Mutating a minibinder against Immunity protein 22

The target was Immunity protein 22 from Chitinophaga, possibly a single domain of it.

Target sequence: MYEIIPFKRVGQFEFNTSISRYLDGDNFNFYPKGDGESWDTYSYRGGGIDIYTSDSIIESISCRSDCFLEGQMLIGMNIEDFWAVFKIAVSNIKMEKVYFFDGSEQDVYDVDCLGLQLWVDQYNTIVTVFVSI

Starting binder sequence: QRYRPTFVLVVASPEQLKEVQEELAKIVEEVGVEPLPYPSSAKKVKKAKPGDKVVVSFLVASPEQLKKLLAKVKKLEKKVEEEQKQ

Predicted starting complex, target first:
Amino acid sequence: MYEIIPFKRVGQFEFNTSISRYLDGDNFNFYPKGDGESWDTYSYRGGGIDIYTSDSIIESISCRSDCFLEGQMLIGMNIEDFWAVFKIAVSNIKMEKVYFFDGSEQDVYDVDCLGLQLWVDQYNTIVTVFVSI
Amino acid sequence: QRYRPTFVLVVASPEQLKEVQEELAKIVEEVGVEPLPYPSSAKKVKKAKPGDKVVVSFLVASPEQLKKLLAKVKKLEKKVEEEQKQ
């Protein structure tokens, strides 16, 4: 269960702090950036949370698990309900259609006013949320 | 040491979409990487040119495998861009 405070934190993980504050035993799998990548990735064990860092500083967090914004669980939420609940004027929101390797497709919404990028499947369901500063 | 790179390839047509998907399948087999069923980088999608996109993230087992993957994907990107100019 991870509470999103836009631009501030996701659960216990605060933006603009060192990942070292949260390393406790083997709680993360580490994937260093490769050539041409901006971020190292710490994949939180227990699933569905990835933390992206630059020089160990947290800049973005993705959630495929229980993440909440103002009491609303975002994963599994219908995108039209998202617009209505959070009073977002969708005409102002950039959307890109993306295709995956397996032929599936998703709509990607950049909700800059909340620091969110929403990945929405073909059933209009939010399936991945990136929270960024 | 393992890596999780993400690639974004902008396509101009359904035909080019199919071409990119087929060429990525060949790259997967040739390099031996594991495609992930979810995105691992919001930044690359946000920074890409407007248009329809193929997004693929991989689990990569070594620096050598990563280097081979990057070279093949870059070659594919160039091919796709050249086709768009025609």

All structures and outcomes below were computed, and none was confirmed by experiment.

The Y3V/V45G mutant, set against the starting design, was predicted to be a far weaker binder. Binder Tyr3, in the N-terminal loop, had lain against target Pro32, Lys33 and Gly34, and Val45, in the binder's second helix, against target Trp119. The mutant could not be placed reliably. Both mutations removed contact surface, and glycine may also have loosened the helix.

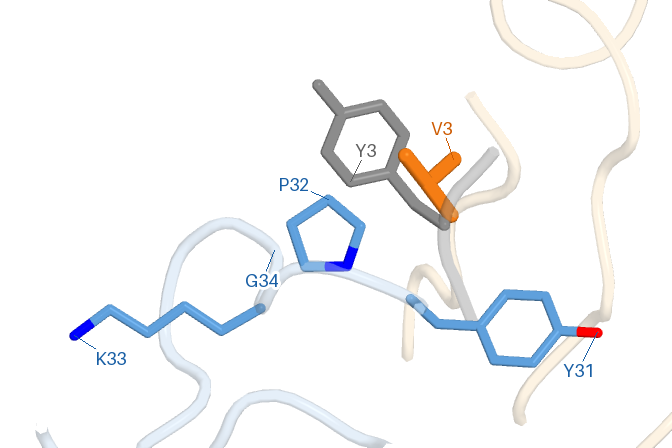
Y3V near target Tyr31, Pro32, Lys33 and Gly34, with the old side chain gray, the new one orange and target residues blue. Each close-up shows one of several predicted models, with close polar atoms joined by dashes; the discussion ignores those that don't recur across predictions.

The predicted effect of T6R/A42E on binding was negative. In the binder's first strand, Arg6 made a backbone hydrogen bond with target Glu37, which Thr6 had only grazed. In the second helix, Ala42 had rested on target Phe130 and made a backbone hydrogen bond with target Gln117, but Glu42 hardly reached either. A carboxylate may have suited that aromatic surface poorly.

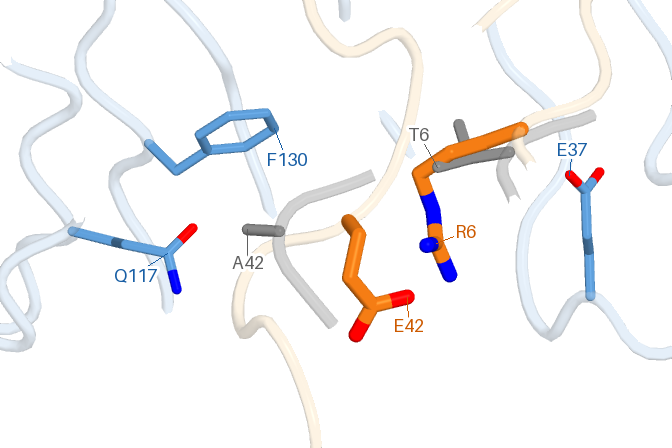
A42E and T6R with target Glu37, Gln117 and Phe130.

R4F/V55Y underperformed the incumbent in the prediction. Binder Phe4 kept Arg4's contact with target Tyr31 and reached Thr41, but gave up the salt bridge to target Asp50. In the binder's second strand, Tyr55 retained valine's contacts with target Val98 and Trp119 and its backbone pairing with Tyr99, and added Phe100. The extra contacts possibly failed to repay the lost charge pair.

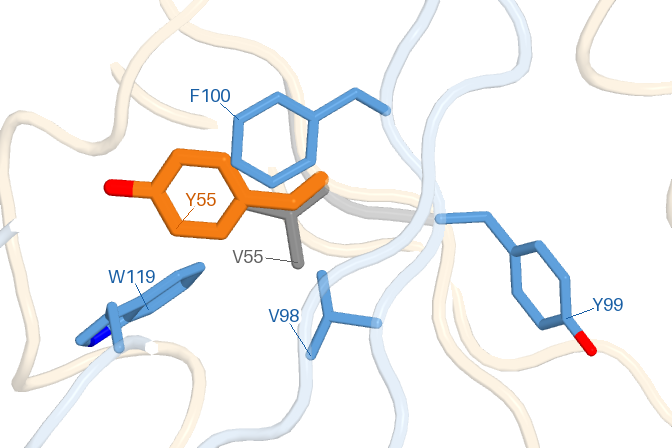
V55Y with target Val98, Tyr99, Phe100 and Trp119.

The L24A/L66E mutant was a weaker predicted binder than the incumbent. Position 24, in the binder's first helix, still touched target Phe101, though alanine offered the ring less hydrophobic surface. In the third helix, Glu66 lost leucine's marginal contact with target Gly34. Either mutation could also have disturbed the binder's own packing.

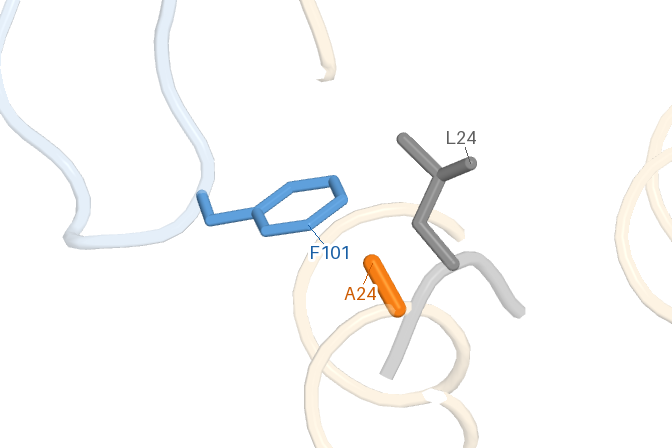
L24A beside target Phe101.

The computed effect of K44E/V56E was strongly negative. Reversing the charge at position 44, in the binder's second helix, removed a salt bridge to target Glu37. In the second strand, Glu56 gained contact with target Phe101 and a hydrogen bond to its backbone, but brought a charge into greasy surroundings. The binder's first three residues also lost contacts with target Tyr31 and Pro32.

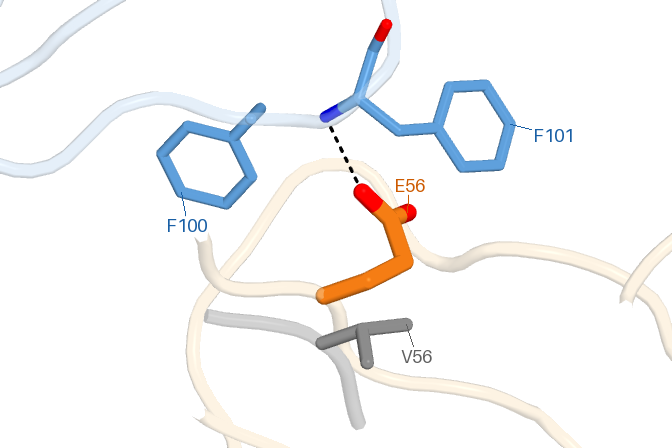
V56E with target Phe100 and Phe101.

S40T/A42S was predicted to outperform the incumbent and replaced it. In the loop before the binder's second helix, Thr40 lost serine's backbone hydrogen bond with target Tyr52 and only brushed Tyr52 and Phe130. Binder Ser42 kept alanine's contacts with target Gln117 and Phe130, while binder Val45 newly reached target Val108. The contacts did not clearly explain the gain, although serine near a helix's start may have steadied it.

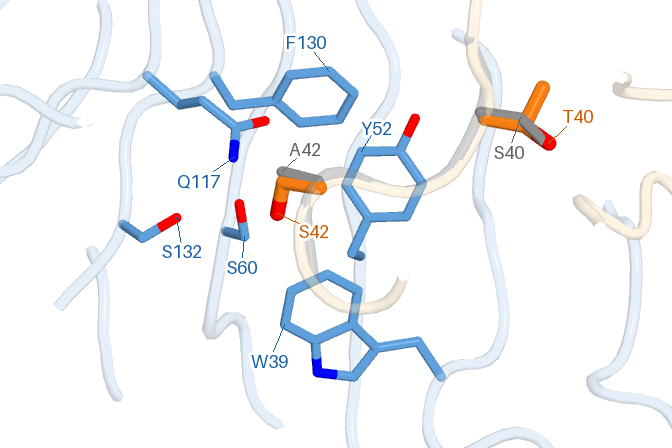
A42S and S40T with target Trp39, Tyr52, Ser60, Gln117, Phe130 and Ser132.

The K43E/V80L mutant was predicted to bind about as well as the incumbent, which stayed. In the binder's second helix, Glu43 reproduced lysine's hydrogen bond to target Ser38 and its contact with Trp39, suggesting that a long polar side chain of either charge could serve. Position 80, in the third helix, had no persistent target contact before or after.

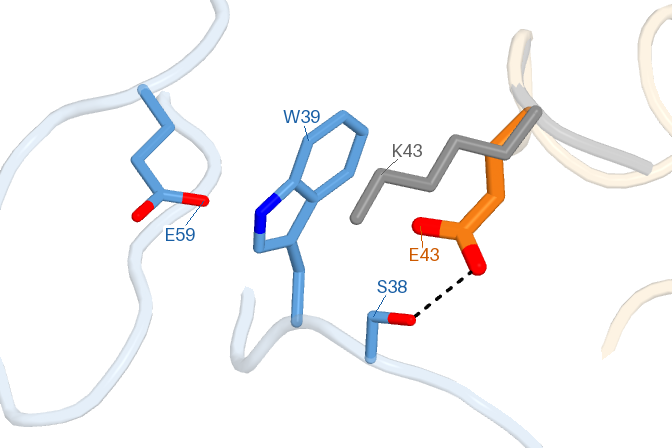
K43E with target Ser38, Trp39 and Glu59.

The modelled effect of R2F/S42F on binding was negative. Binder Phe2 lay against target Tyr31, as arginine had. Binder Phe42 spread across target Trp39, Gln117, Phe130 and Ser132 but lost the backbone hydrogen bond with Gln117, and binder Val45 left target Val108. Together with the earlier glutamate, this suggested that position 42 needed a small residue for the helix to sit closely.

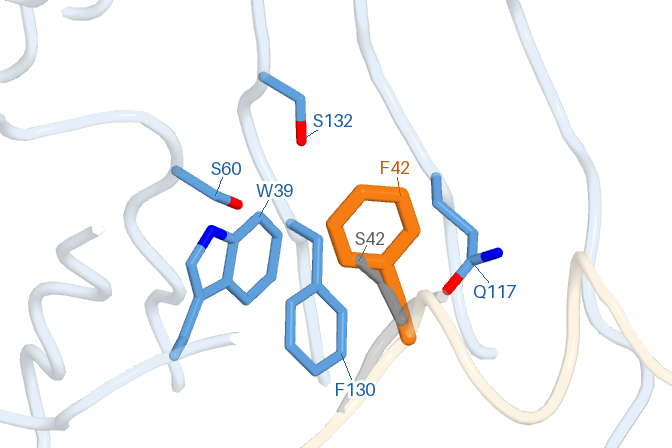
S42F with target Trp39, Ser60, Gln117, Phe130 and Ser132.

V45L/V56A outperformed the incumbent in the prediction and was carried forward. Binder Leu45 kept valine's contacts with target Val108 and Trp119 and extended to Val98, plausibly filling this hydrophobic patch better. Binder Ala56 withdrew almost entirely from target Phe101, while binder Val54 and Phe58 came against that ring, perhaps because there was now room. The gain came despite the loss of binder Ser42's hydrogen bond with target Gln117, and could not be assigned to either mutation alone.

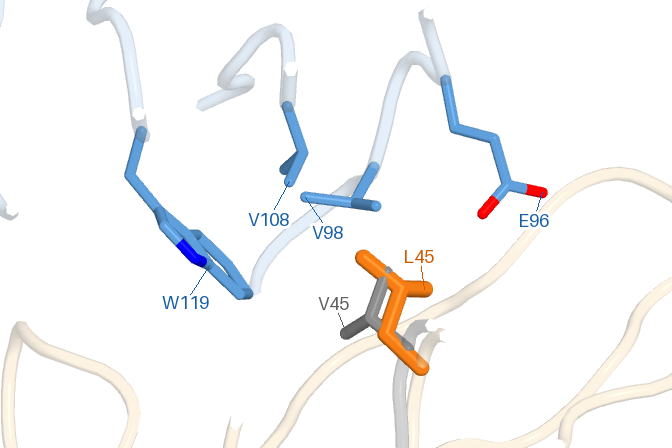
V45L with target Glu96, Val98, Val108 and Trp119.

The K43F/F58L mutant was predicted to be a weaker binder than the new incumbent, in which binder Lys43 formed a salt bridge with target Glu59. Phe43 kept the contact with target Trp39 but lost both Glu59 and Ser38. Leu58, in the loop after the binder's second strand, still touched target Phe101. Since glutamate had been tolerated at position 43 earlier, losing polarity may have mattered more than losing positive charge.

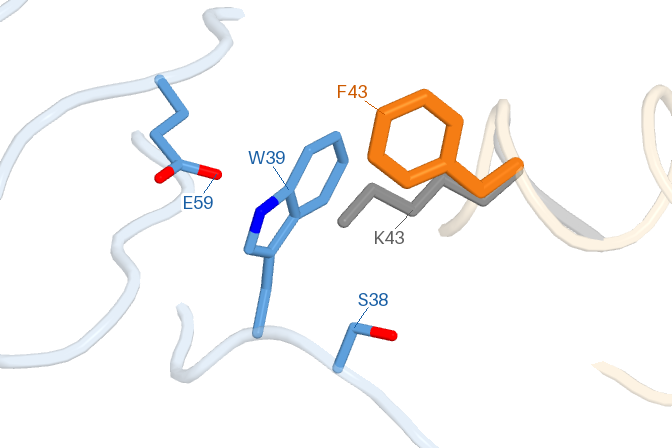
K43F with target Ser38, Trp39 and Glu59.

The predicted effect of R2D/L24V was strongly negative. Binder Asp2 lost arginine's contact with target Tyr31, while binder Val24 stayed against target Phe101. The N-terminal loop appeared to shift: binder Gln1 and Tyr3 left target Pro32, and binder Arg4 exchanged target Asp50 for Glu37. A short acid probably suited the tyrosine ring and nearby acidic residues poorly, though shrinking Leu24 may also have contributed.

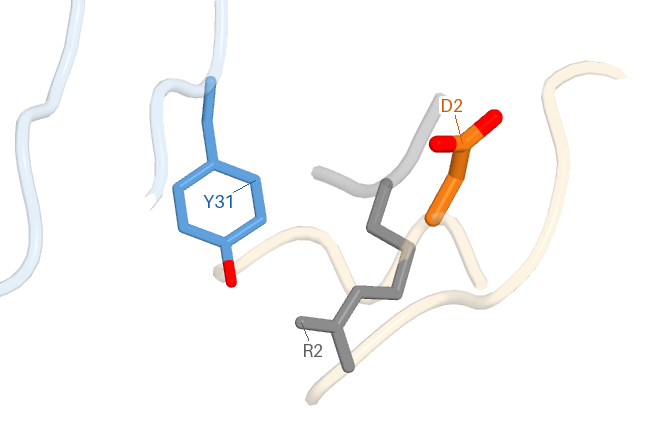
R2D beside target Tyr31.

Q21S/V55I performed like the incumbent in the prediction and was not kept. In the binder's first helix, Ser21 still touched target Phe101 but lost glutamine's hydrogen bond to the backbone of target Phe100. Binder Ile55 preserved valine's contacts and backbone pairing and added Phe100. Either both mutations mattered little or they offset each other.

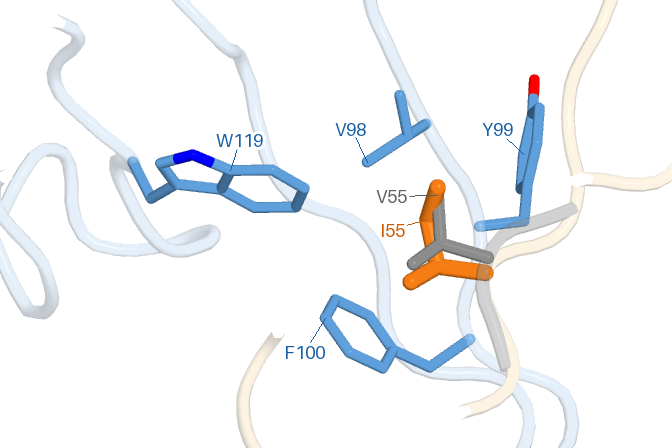
V55I with target Val98, Tyr99, Phe100 and Trp119.

The R4Y/Y38W mutant, set against the incumbent, was a weaker predicted binder. Binder Tyr4 touched target Tyr31 and Thr41 and removed a close approach of like charges with target Arg64, but forfeited the Asp50 salt bridge. Trp38, in a binder loop, lay against Arg64 as tyrosine had. The echo of R4F pointed to the salt bridge as valuable, although neither mutation was tested alone.

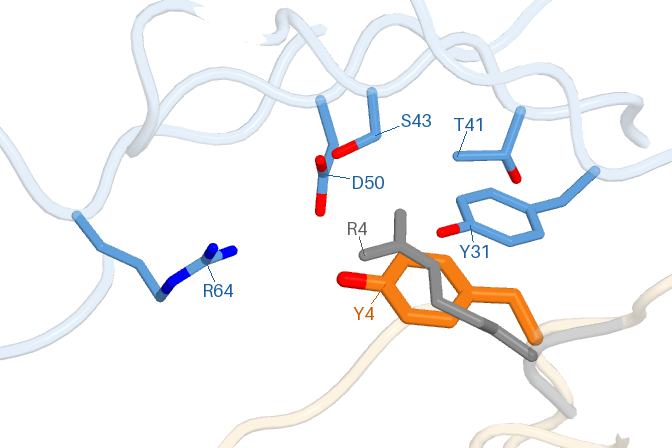
R4Y with target Tyr31, Thr41, Ser43, Asp50 and Arg64.

The computed effect of P39V/K46H was negative. Binder loop residue Pro39 had sat against target Trp119, Thr128 and Phe130, and valine exchanged Thr128 for Phe100. In the binder's second helix, His46 replaced lysine's salt bridge to target Asp112 with hydrogen bonds to Asp110 and Gln117. Losing proline's rigidity or lysine's dependable charge could each have been costly.

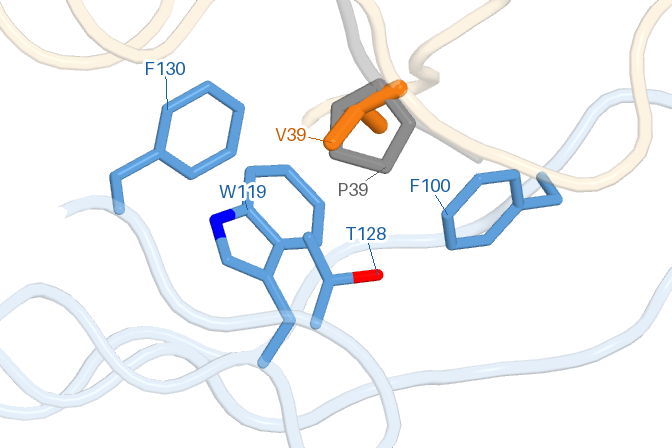
P39V with target Phe100, Trp119, Thr128 and Phe130.

T40Q/P63E was predicted to underperform the incumbent. Binder Gln40 restored the backbone hydrogen bond with target Tyr52, while position 63, in the binder's third helix, remained away from the target. Elsewhere, binder Lys43 lost its salt bridge to target Glu59. The mutated residues' own contacts did not explain the decline, but the Tyr52 bond was evidently no guarantee of improvement.

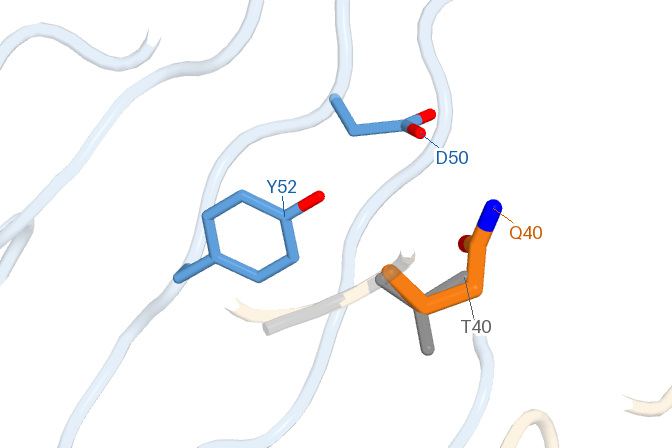
T40Q with target Asp50 and Tyr52.

The P37F/P39W mutant was predicted to bind far more weakly than the incumbent and had no reliable placement on the target. Binder Pro37 had only skimmed target Phe100, whereas binder Pro39 had nestled against target Trp119, Thr128 and Phe130. Large rings in place of both prolines probably crowded the site or reshaped the loop.

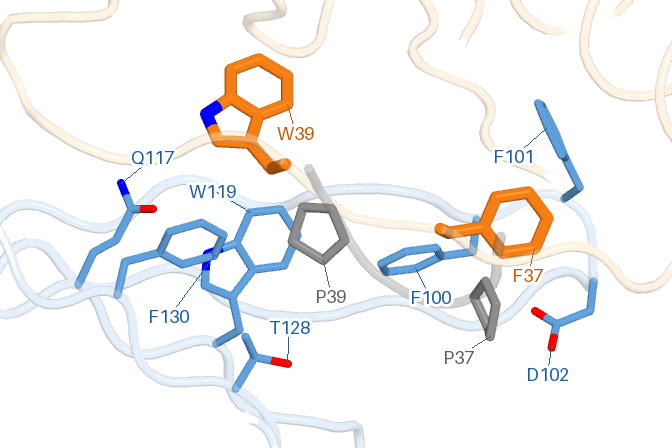
P39W and P37F with target Phe100, Phe101, Asp102, Gln117, Trp119, Thr128 and Phe130.

The modelled effect of K46R/L70V was neutral, and the incumbent stayed. Binder Arg46 moved the salt bridge from target Asp112 to Asp110, suggesting that either aspartate could partner a positive charge. In the binder's third helix, Val70 lost only a faint contact with target Asp35.

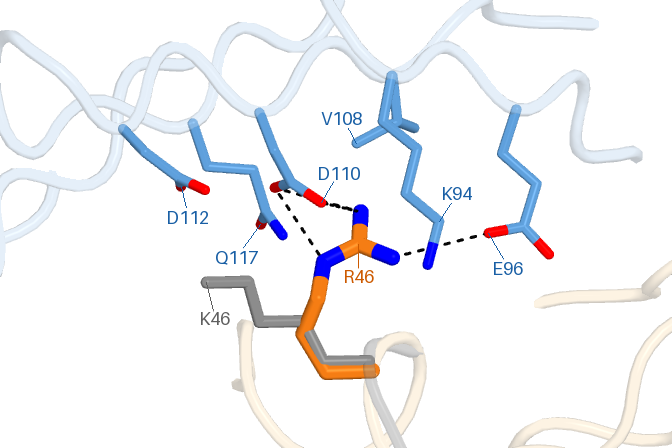
K46R with target Lys94, Glu96, Val108, Asp110, Asp112 and Gln117.

The best design overall carried S40T/A42S/V45L/V56A. It was predicted to bind far better than the starting design, with a confidently modelled interface.

Final binder sequence: QRYRPTFVLVVASPEQLKEVQEELAKIVEEVGVEPLPYPTSSKKLKKAKPGDKVVASFLVASPEQLKKLLAKVKKLEKKVEEEQKQ

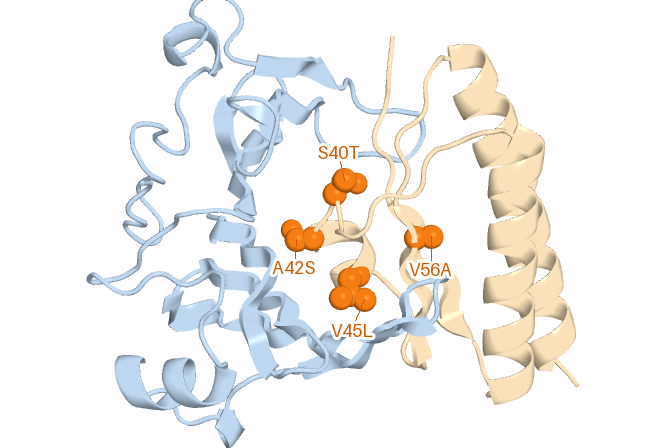
The final complex, with the target pale blue, the binder pale orange and side chains that differ from the start as orange spheres.

Because mutations came in pairs, the preferences of single positions remained inferences. The predictions favored close hydrophobic cover of the target's sheet: leucine at binder position 45 against target Val98, Val108 and Trp119, proline at 39 against target Trp119 and Phe130, and a small residue at 42. They favored valine or isoleucine at binder position 55, paired with the backbone of target Tyr99, and a nonpolar collar around target Phe101 that included binder Leu24, Val54 and Phe58, with alanine at 56.

At the edges, the predictions favored binder Arg4 facing target Asp50, lysine or arginine at 46 facing target Asp110 or Asp112, a long polar residue at 43, and binder Arg2 and Tyr3 along target Tyr31 to Gly34. They disfavored mutants with acids at binder positions 2, 42, 44 or 56, rings at 4, 39, 42 or 43, smaller residues at 24, or glycine at 45, even when these brought new contacts.